# Minibinder interface with NusB

The target was transcription antitermination protein NusB from Alphaproteobacteria.

Target sequence: MSSTAPSKKTQRTSAREAAVQALFQISVTGASPERVIGEFLDRPVTDTSVAHKPQFRRIVTGAAECLTELDATIDPLLGERWSLKRLDTTLLCVLRCAIWELLHASRKAPARVIIAEYLKVAYGFAEDGEIRFANALLDRVARSARVSEFA

Starting binder sequence: MSKKKKQRKFAEKLIERIAESLKEGKASVEEVEEVMEPLFGQSRSVRIAAFRFIKDQAKNPSNKAYRKVFKKIYKKYKKDKVTKKLLKEE

Co-folded model of the target and the binder:
């Protein structure tokens, strides 16, 4: 039996967007990173595939292993308007993945590229004020972690 | 695509992936509640997607667990400003 699926367009999701989604799923459900990563890579749920699968795996594994450190980096930068408990979990996952890359990933991607790509992910759910906040926070982390990239 | 439409699509993908962990039509009340209730503490777009999803599932009388959890969520959040807006958008 042959069939042609009317919605057979496989959409490519960037490694960074997929990593944010995976980390969010881990946070909400408590599922192991290994299981969630496998679901993203081996079982497409929404007719999407992950671009750059090794990068996706590195980000999710790294961020999930470093949550305490990442949150400790974020918390002092929140000010009075925001707190970790009140911060949107999806936005928190953007910050966690971005900061993990800024601190721990190879330096092949410039910090400004990393930040821009994660802000692009945040535009999929966040309000303008949250975007400006995330940009400022990530810029502060980047300037501290990657001094040589900022003149 | 408008910013709100992009936000809705992103949130819908998140809900779909999370709901995949449930046994379709056979999940217990506890299983449905454990997965769905935390979503109602998230961003507005996620809350909207979660509310629409559980309301849609609850329309089917055979989805008894979803129907019970929907009533519980509604009762818990009925005075919340976001919940009230979602009810009006119907």
């Amino acid at each position: 039996m042959s069939s042609t699926a009317p919605s057979k367009k496989t959409q490519r999701t960037s490694a960074r967007e997929a990593a944010v989604q995976a980390l969010f799923q881990i946070s909400v459900t408590g599922a192991s990173p290994e299981r969630v990563i496998g679901e993203f890579l081996d079982r497409p749920v929404t007719d999407t595939s992950v671009a750059h699968k090794p990068q996706f795996r590195r980000i999710v594994t790294g961020a999930a292993e470093c949550l305490t450190e990442l949150d400790a980096t974020i918390d002092p930068l929140l000010g009075e308007r925001w707190s970790l408990k009140r911060l949107d979990t999806t936005l928190l996952c953007v910050l966690r993945c971005a900061i993990w890359e800024l601190l721990h990933a190879s330096r092949k991607a410039p910090a400004r590229v990393i930040i821009a790509e994660y802000l692009k992910v945040a535009y999929g759910f966040a309000e303008d004020g949250e975007i400006r906040f995330a940009n400022a926070l990530l810029d502060r982390v980047a300037r501290s972690a990657r001094v040589s990239e900022f003149a | 695509m408008s910013k709100k439409k992009k936000q809705r699509k992103f949130a819908e993908k998140l809900i779909e992936r999370i709901a995949e962990s449930l046994k379709e039509g056979k999940a217990s009340v506890e299983e449905v509640e454990e997965v769905m209730e935390p979503l109602f503490g998230q961003s507005r777009s996620v809350r909207i997607a979660a509310f629409r999803f559980i309301k849609d599932q609850a329309k089917n009388p055979s989805n008894k667990a979803y129907r019970k959890v929907f009533k519980k969520i509604y009762k818990k959040y009925k005075k919340d400003k976001v919940t009230k807006k979602l009810l009006k958008e119907e």

All structures and binding effects here were computed, and none has been tested experimentally.

## Helix 1 near target F24 and F40

With R17H, the binder was predicted to bind less readily than the baseline (the best design so far, here the starting sequence). Binder R17, on helix 1, had packed against target F40 and V45 and hydrogen-bonded to T48. The shorter histidine may have lacked that reach, but the mutant could not be placed reliably.

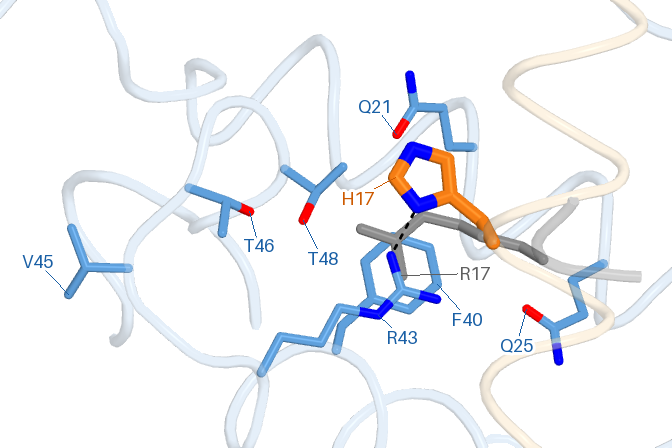
R17H near target F40, V45 and T48, with the old side chain gray, the new one orange and target residues blue. Each close-up shows one of several predicted models, with close polar atoms joined by dashes; some don't hold up in repeat predictions, and the text doesn't count them.

I18Y/V46F was a predicted regression from the baseline. Binder I18 had rested on target F24, V28 and T29, while V46 on helix 3 only grazed F24 and T90. Two aromatic rings may have crowded this largely nonpolar surface, though the pose was uncertain and neither replacement was tested alone.

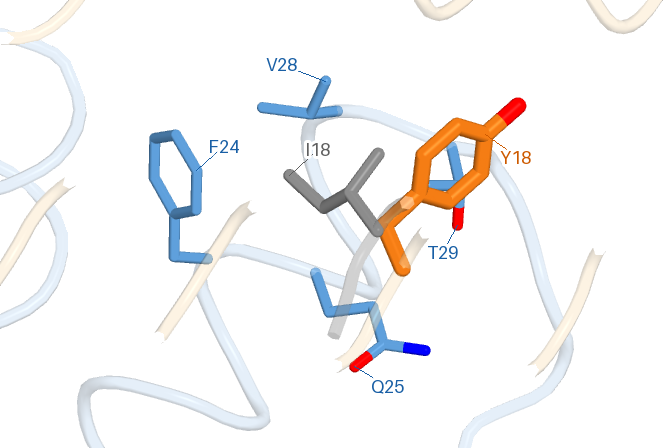
I18Y beside target F24, V28 and T29.

For predicted binding, L14Y was strongly detrimental. Binder L14, in the middle of helix 1, had packed on target Q21 and F24. No dependable arrangement emerged for tyrosine, whose larger ring and polar hydroxyl plausibly fitted badly into a space suited to leucine.

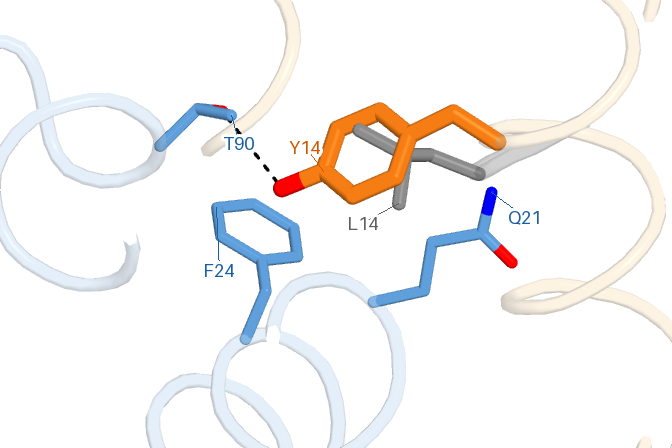
L14Y beside target Q21, F24 and T90.

The R17W mutant performed worse than the baseline in the models. Tryptophan offered a broad surface for target F40, but in place of the flexible arginine that had reached T48. Its own contacts remained unresolved.

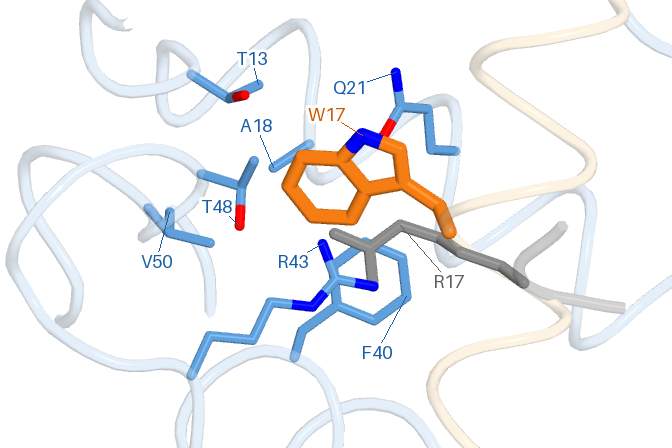
R17W near target F40, R43 and T48.

## Helix 1 and the target G124–F125 patch

With F10V, the binder was expected to bind about as before. Binder F10 had spanned target E17, Q21, T90, G124 and F125. Valine kept only G124 and F125, and binder I18 lost touch with target T29. The smaller footprint did not explain the unchanged outcome, though the retained patch may have been the part that mattered most.

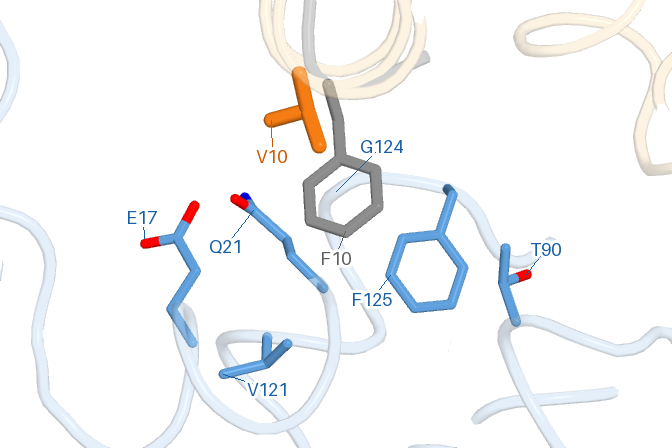
F10V among target E17, Q21, T90, G124 and F125.

F10R/L14Q marked a large predicted step down from the baseline. Both binder positions had supplied hydrophobic packing, F10 around target F125 and L14 against F24. Burying charged and polar groups there was probably costly, but the binding mode was unclear and the two effects could not be separated.

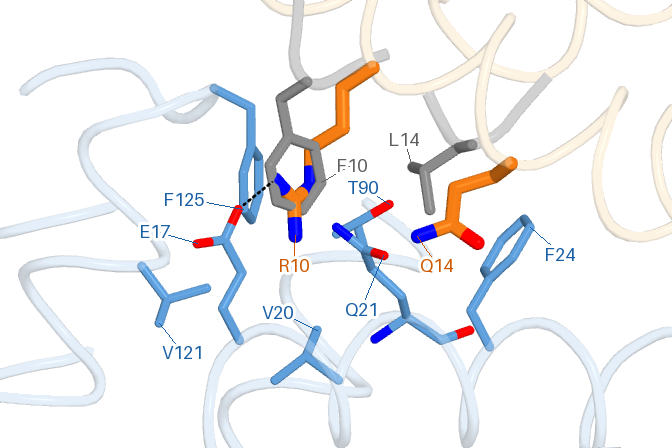
F10R/L14Q facing target Q21, F24 and F125.

Q7F/R17F was detrimental to modelled binding. Binder Q7 had packed on target G124 and F125 and hydrogen-bonded to the backbone of F125 and A126. Phenylalanine side chains could make neither those bonds nor the one from binder R17 to target T48. This was a possible cause, although no trustworthy pose was available to confirm it.

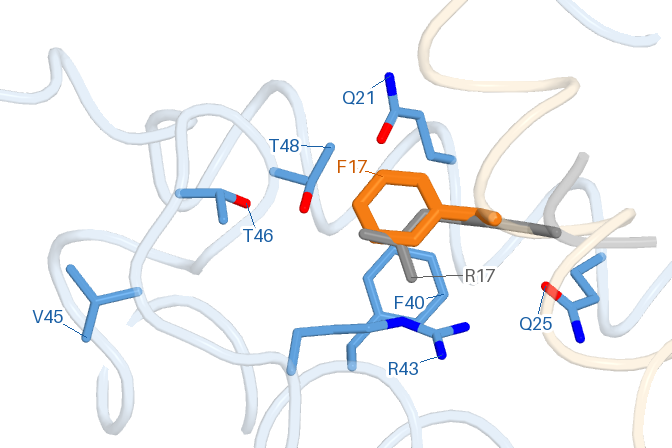
R17F near target F40, V45 and T48.

## The rim of the interface

The E16R/L39Q mutant was predicted to perform worse than the baseline. Binder E16 on helix 1 had only brushed target V45 and T46, and L39 on helix 2 had lain lightly against F24 and V28. Charge reversal or a polar amide beside nonpolar residues could have been responsible, but the complex was too uncertain to tell.

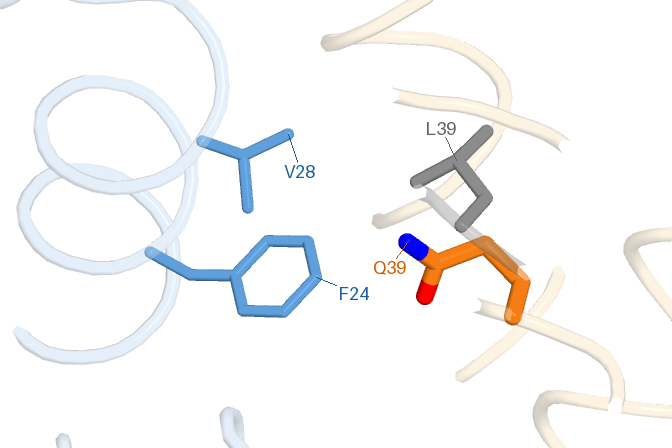
L39Q beside target F24 and V28.

Carrying R17K/S45E, the binder was expected to bind less readily. Lysine preserved the charge at binder position 17 but lacked the guanidinium group of arginine. Binder S45 on helix 3 had scarcely met target F125, so glutamate introduced a charge near an aromatic surface. The mutant's placement was doubtful, leaving the cause open.

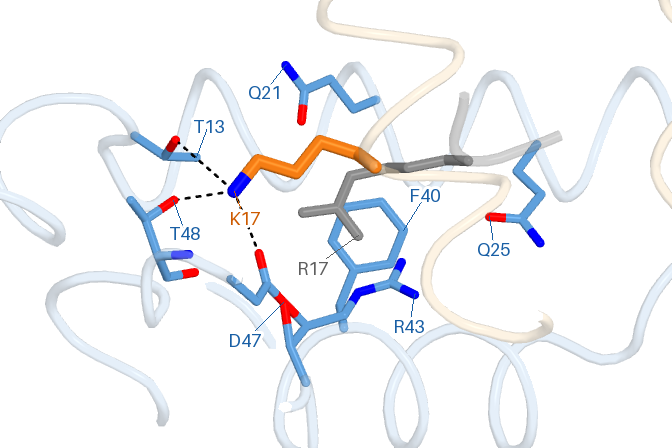
R17K near target F40, R43 and T48.

E20N brought essentially no predicted change, and the starting sequence remained the baseline. Binder residue 20, on helix 1, only skimmed target V45 as either glutamate or asparagine, suggesting that its negative charge contributed little.

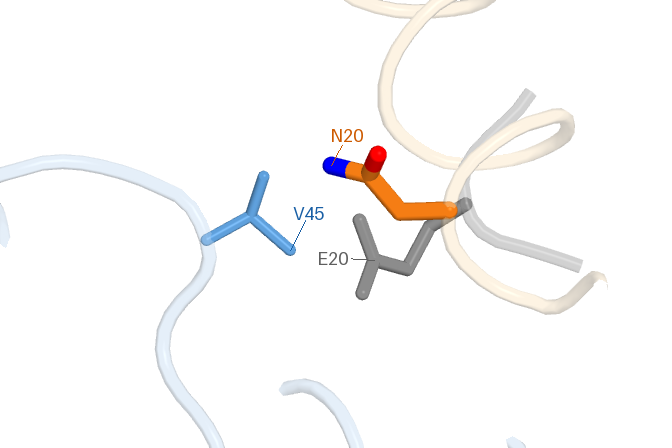
E20N near target V45.

## Polar contacts along helix 1

For predicted binding, K6R/R17N was strongly beneficial, and it became the baseline. Binder K6 had hardly reached target G124, whereas R6 hydrogen-bonded to the backbone of Y123. Binder N17 gave up target V45 and T48, kept its packing on F40 and formed hydrogen bonds to Q21 and R43. A compact, neutral amide can both donate and accept hydrogen bonds, which appeared to suit these neighbours.

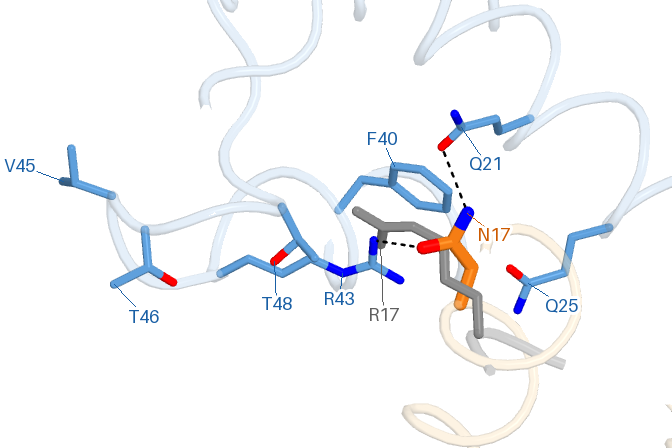
R17N among target Q21, F40 and R43.

The N17R mutant, which retained R6, performed far worse than the new baseline in the models. Arginine still packed on target F40 and regained T48, and binder E20 picked up target V45, but the bonds to Q21 and R43 disappeared. This reversion isolated a large predicted benefit from N17, at least alongside R6, whose own contribution remained unknown.

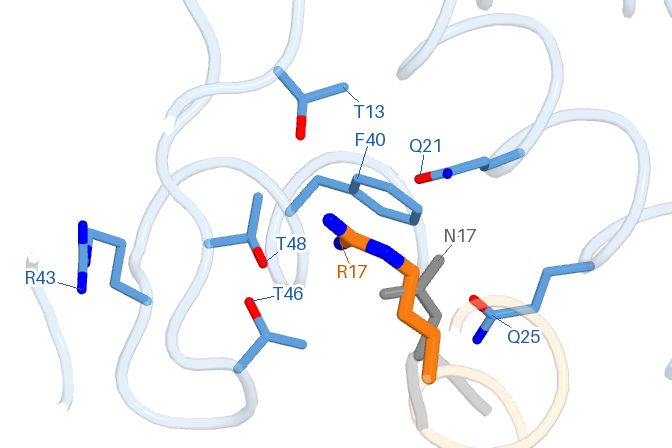
N17R among target Q21, F40, R43 and T48.

## Binder residues around target F125

With Q7S/V46L, the binder was predicted to bind less readily. In this baseline, binder Q7 packed on target F125 and hydrogen-bonded to its backbone and to E127. The shorter serine bonded only to the G124 backbone.

Binder L46 reached target T90, and binder E20, Q42 and S43 gained packing, but F10 lost target T90 and I18 lost Q25 and T29. The new contacts apparently did not offset the losses, and neither replacement could be blamed alone.

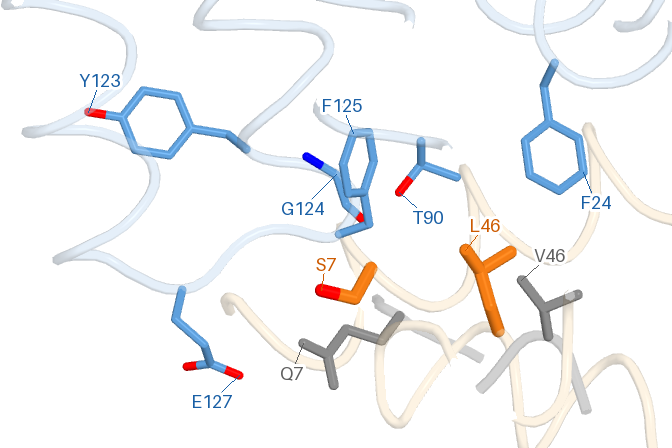
Q7S/V46L near target T90, G124, F125 and E127.

S2V/F10M was a large predicted regression. Binder position 2, in the N-terminal loop, made no lasting target contact in either form. Binder F10 had covered target T90, V121, G124 and F125, while methionine touched only E17 and F125. Binder S43 gained packing on target D88. Reduced coverage at position 10 seemed the likelier cause, though it was not isolated.

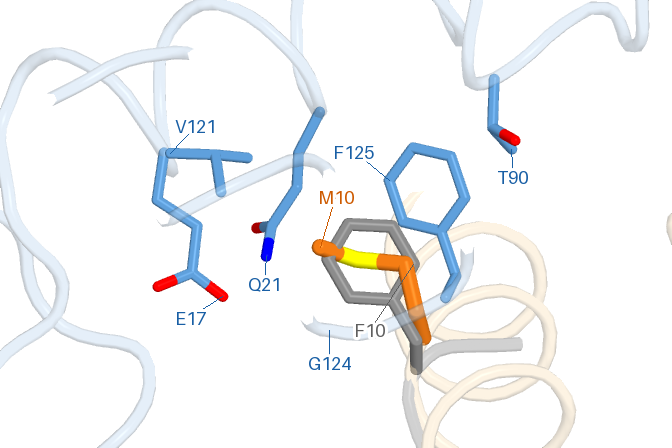
F10M among target E17, T90, V121, G124 and F125.

F10I/E20R was strongly detrimental to computed binding. Binder I10 retained only target F125, and R20 lost the faint contact that E20 had made with target R43, possibly through charge repulsion. Binder N17 lost target F40 and its bond to R43, and L39 lost F24, although S43 gained contacts with target D88 and T89.

Side-chain size at position 10 was not a sufficient explanation, since valine had been tolerated in the starting design. Both this mutant and S2V/F10M lost the target G124 contact that valine had kept.

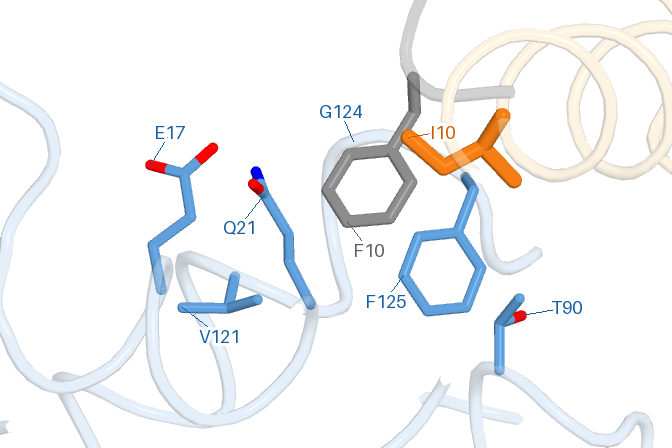
F10I beside target V121, G124 and F125.

## Helix 2 against target V28 and T29

The P38K mutant was predicted to perform far better than the baseline and took its place. Binder P38 had made only marginal contact with target V28, whereas lysine packed against it, presumably through its aliphatic stem. Binder I18 also gained target V28, and S21 formed hydrogen bonds to target Q25 and E39. Removing a proline may have let helix 2 adopt a more regular shape and seated the neighbouring residues better.

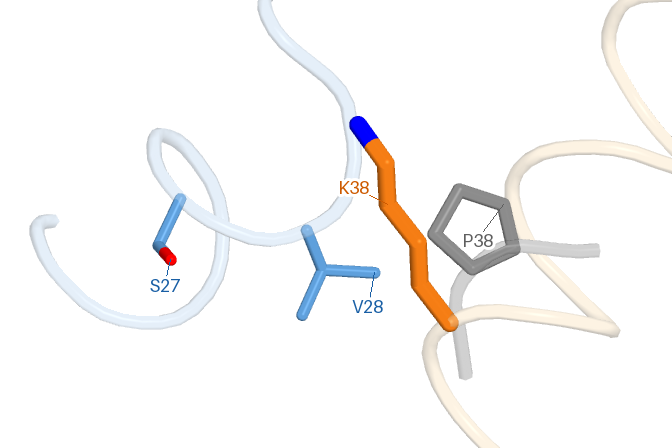
P38K beside target S27 and V28.

With V35S/L39F, the binder was expected to bind far less readily, so the baseline stayed. Both helix 2 positions kept their partners: binder S35 touched target T29 and added V28, while F39 still met F24 and V28. However, binder I18 lost target F24 and V28, and S21 lost its bond to Q25.

A salt bridge from binder K3 to target D128 and a backbone hydrogen bond from S43 to target D88 did not compensate. The larger ring may have displaced I18, though the polar serine could also have contributed.

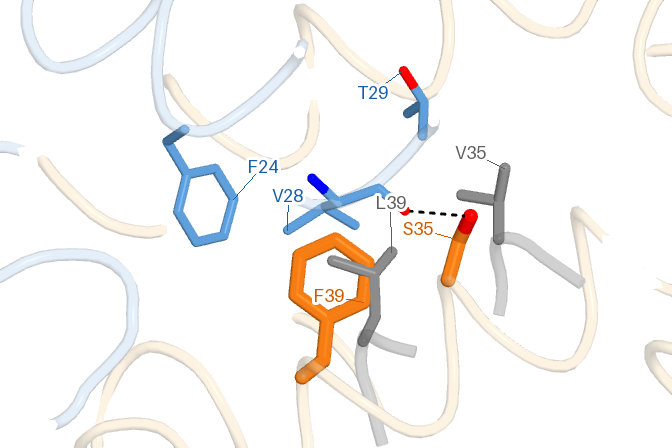
V35S/L39F beside target F24, V28 and T29.

## The interface as a whole

The best design carried K6R/R17N/P38K. Its predicted binding was far better than that of the start, and its interface was modelled with confidence.

Final binder sequence: MSKKKRQRKFAEKLIENIAESLKEGKASVEEVEEVMEKLFGQSRSVRIAAFRFIKDQAKNPSNKAYRKVFKKIYKKYKKDKVTKKLLKEE

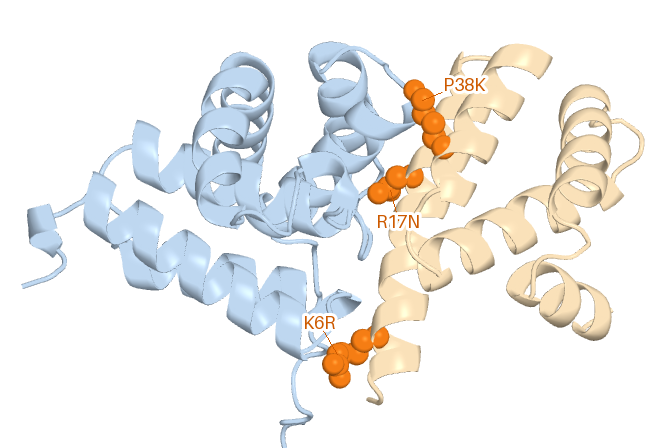
The final complex, with the target pale blue, the binder pale orange and side chains that differ from the start shown as orange spheres.

The predictions favored a nonpolar centre, with binder L14, I18, V35 and L39 covering target F24, V28 and T29. Binder F10 covered the neighbouring patch around target G124 and F125, although valine sufficed in the starting design. On helix 2, lysine was clearly preferred to proline at binder position 38, beside target V28.

Around that centre, the models favored well-placed hydrogen bonds. The clearest case was the short amide of binder N17, bridging target Q21 and R43. The longer polar side chains of binder R6 and Q7 reached the target backbone at Y123 and F125, though neither was tested alone. Binder S21 bonded to target Q25 and E39, Q42 bonded to T89, and K3 paired with E127.

The predictions argued against tyrosine at binder position 14 and against aromatic or long basic side chains at 17. With less certainty, because the replacements came in pairs, they also disfavored added bulk at 18 or 39, polar groups at 10, 14, 35 or 39, and loss of the glutamine at 7.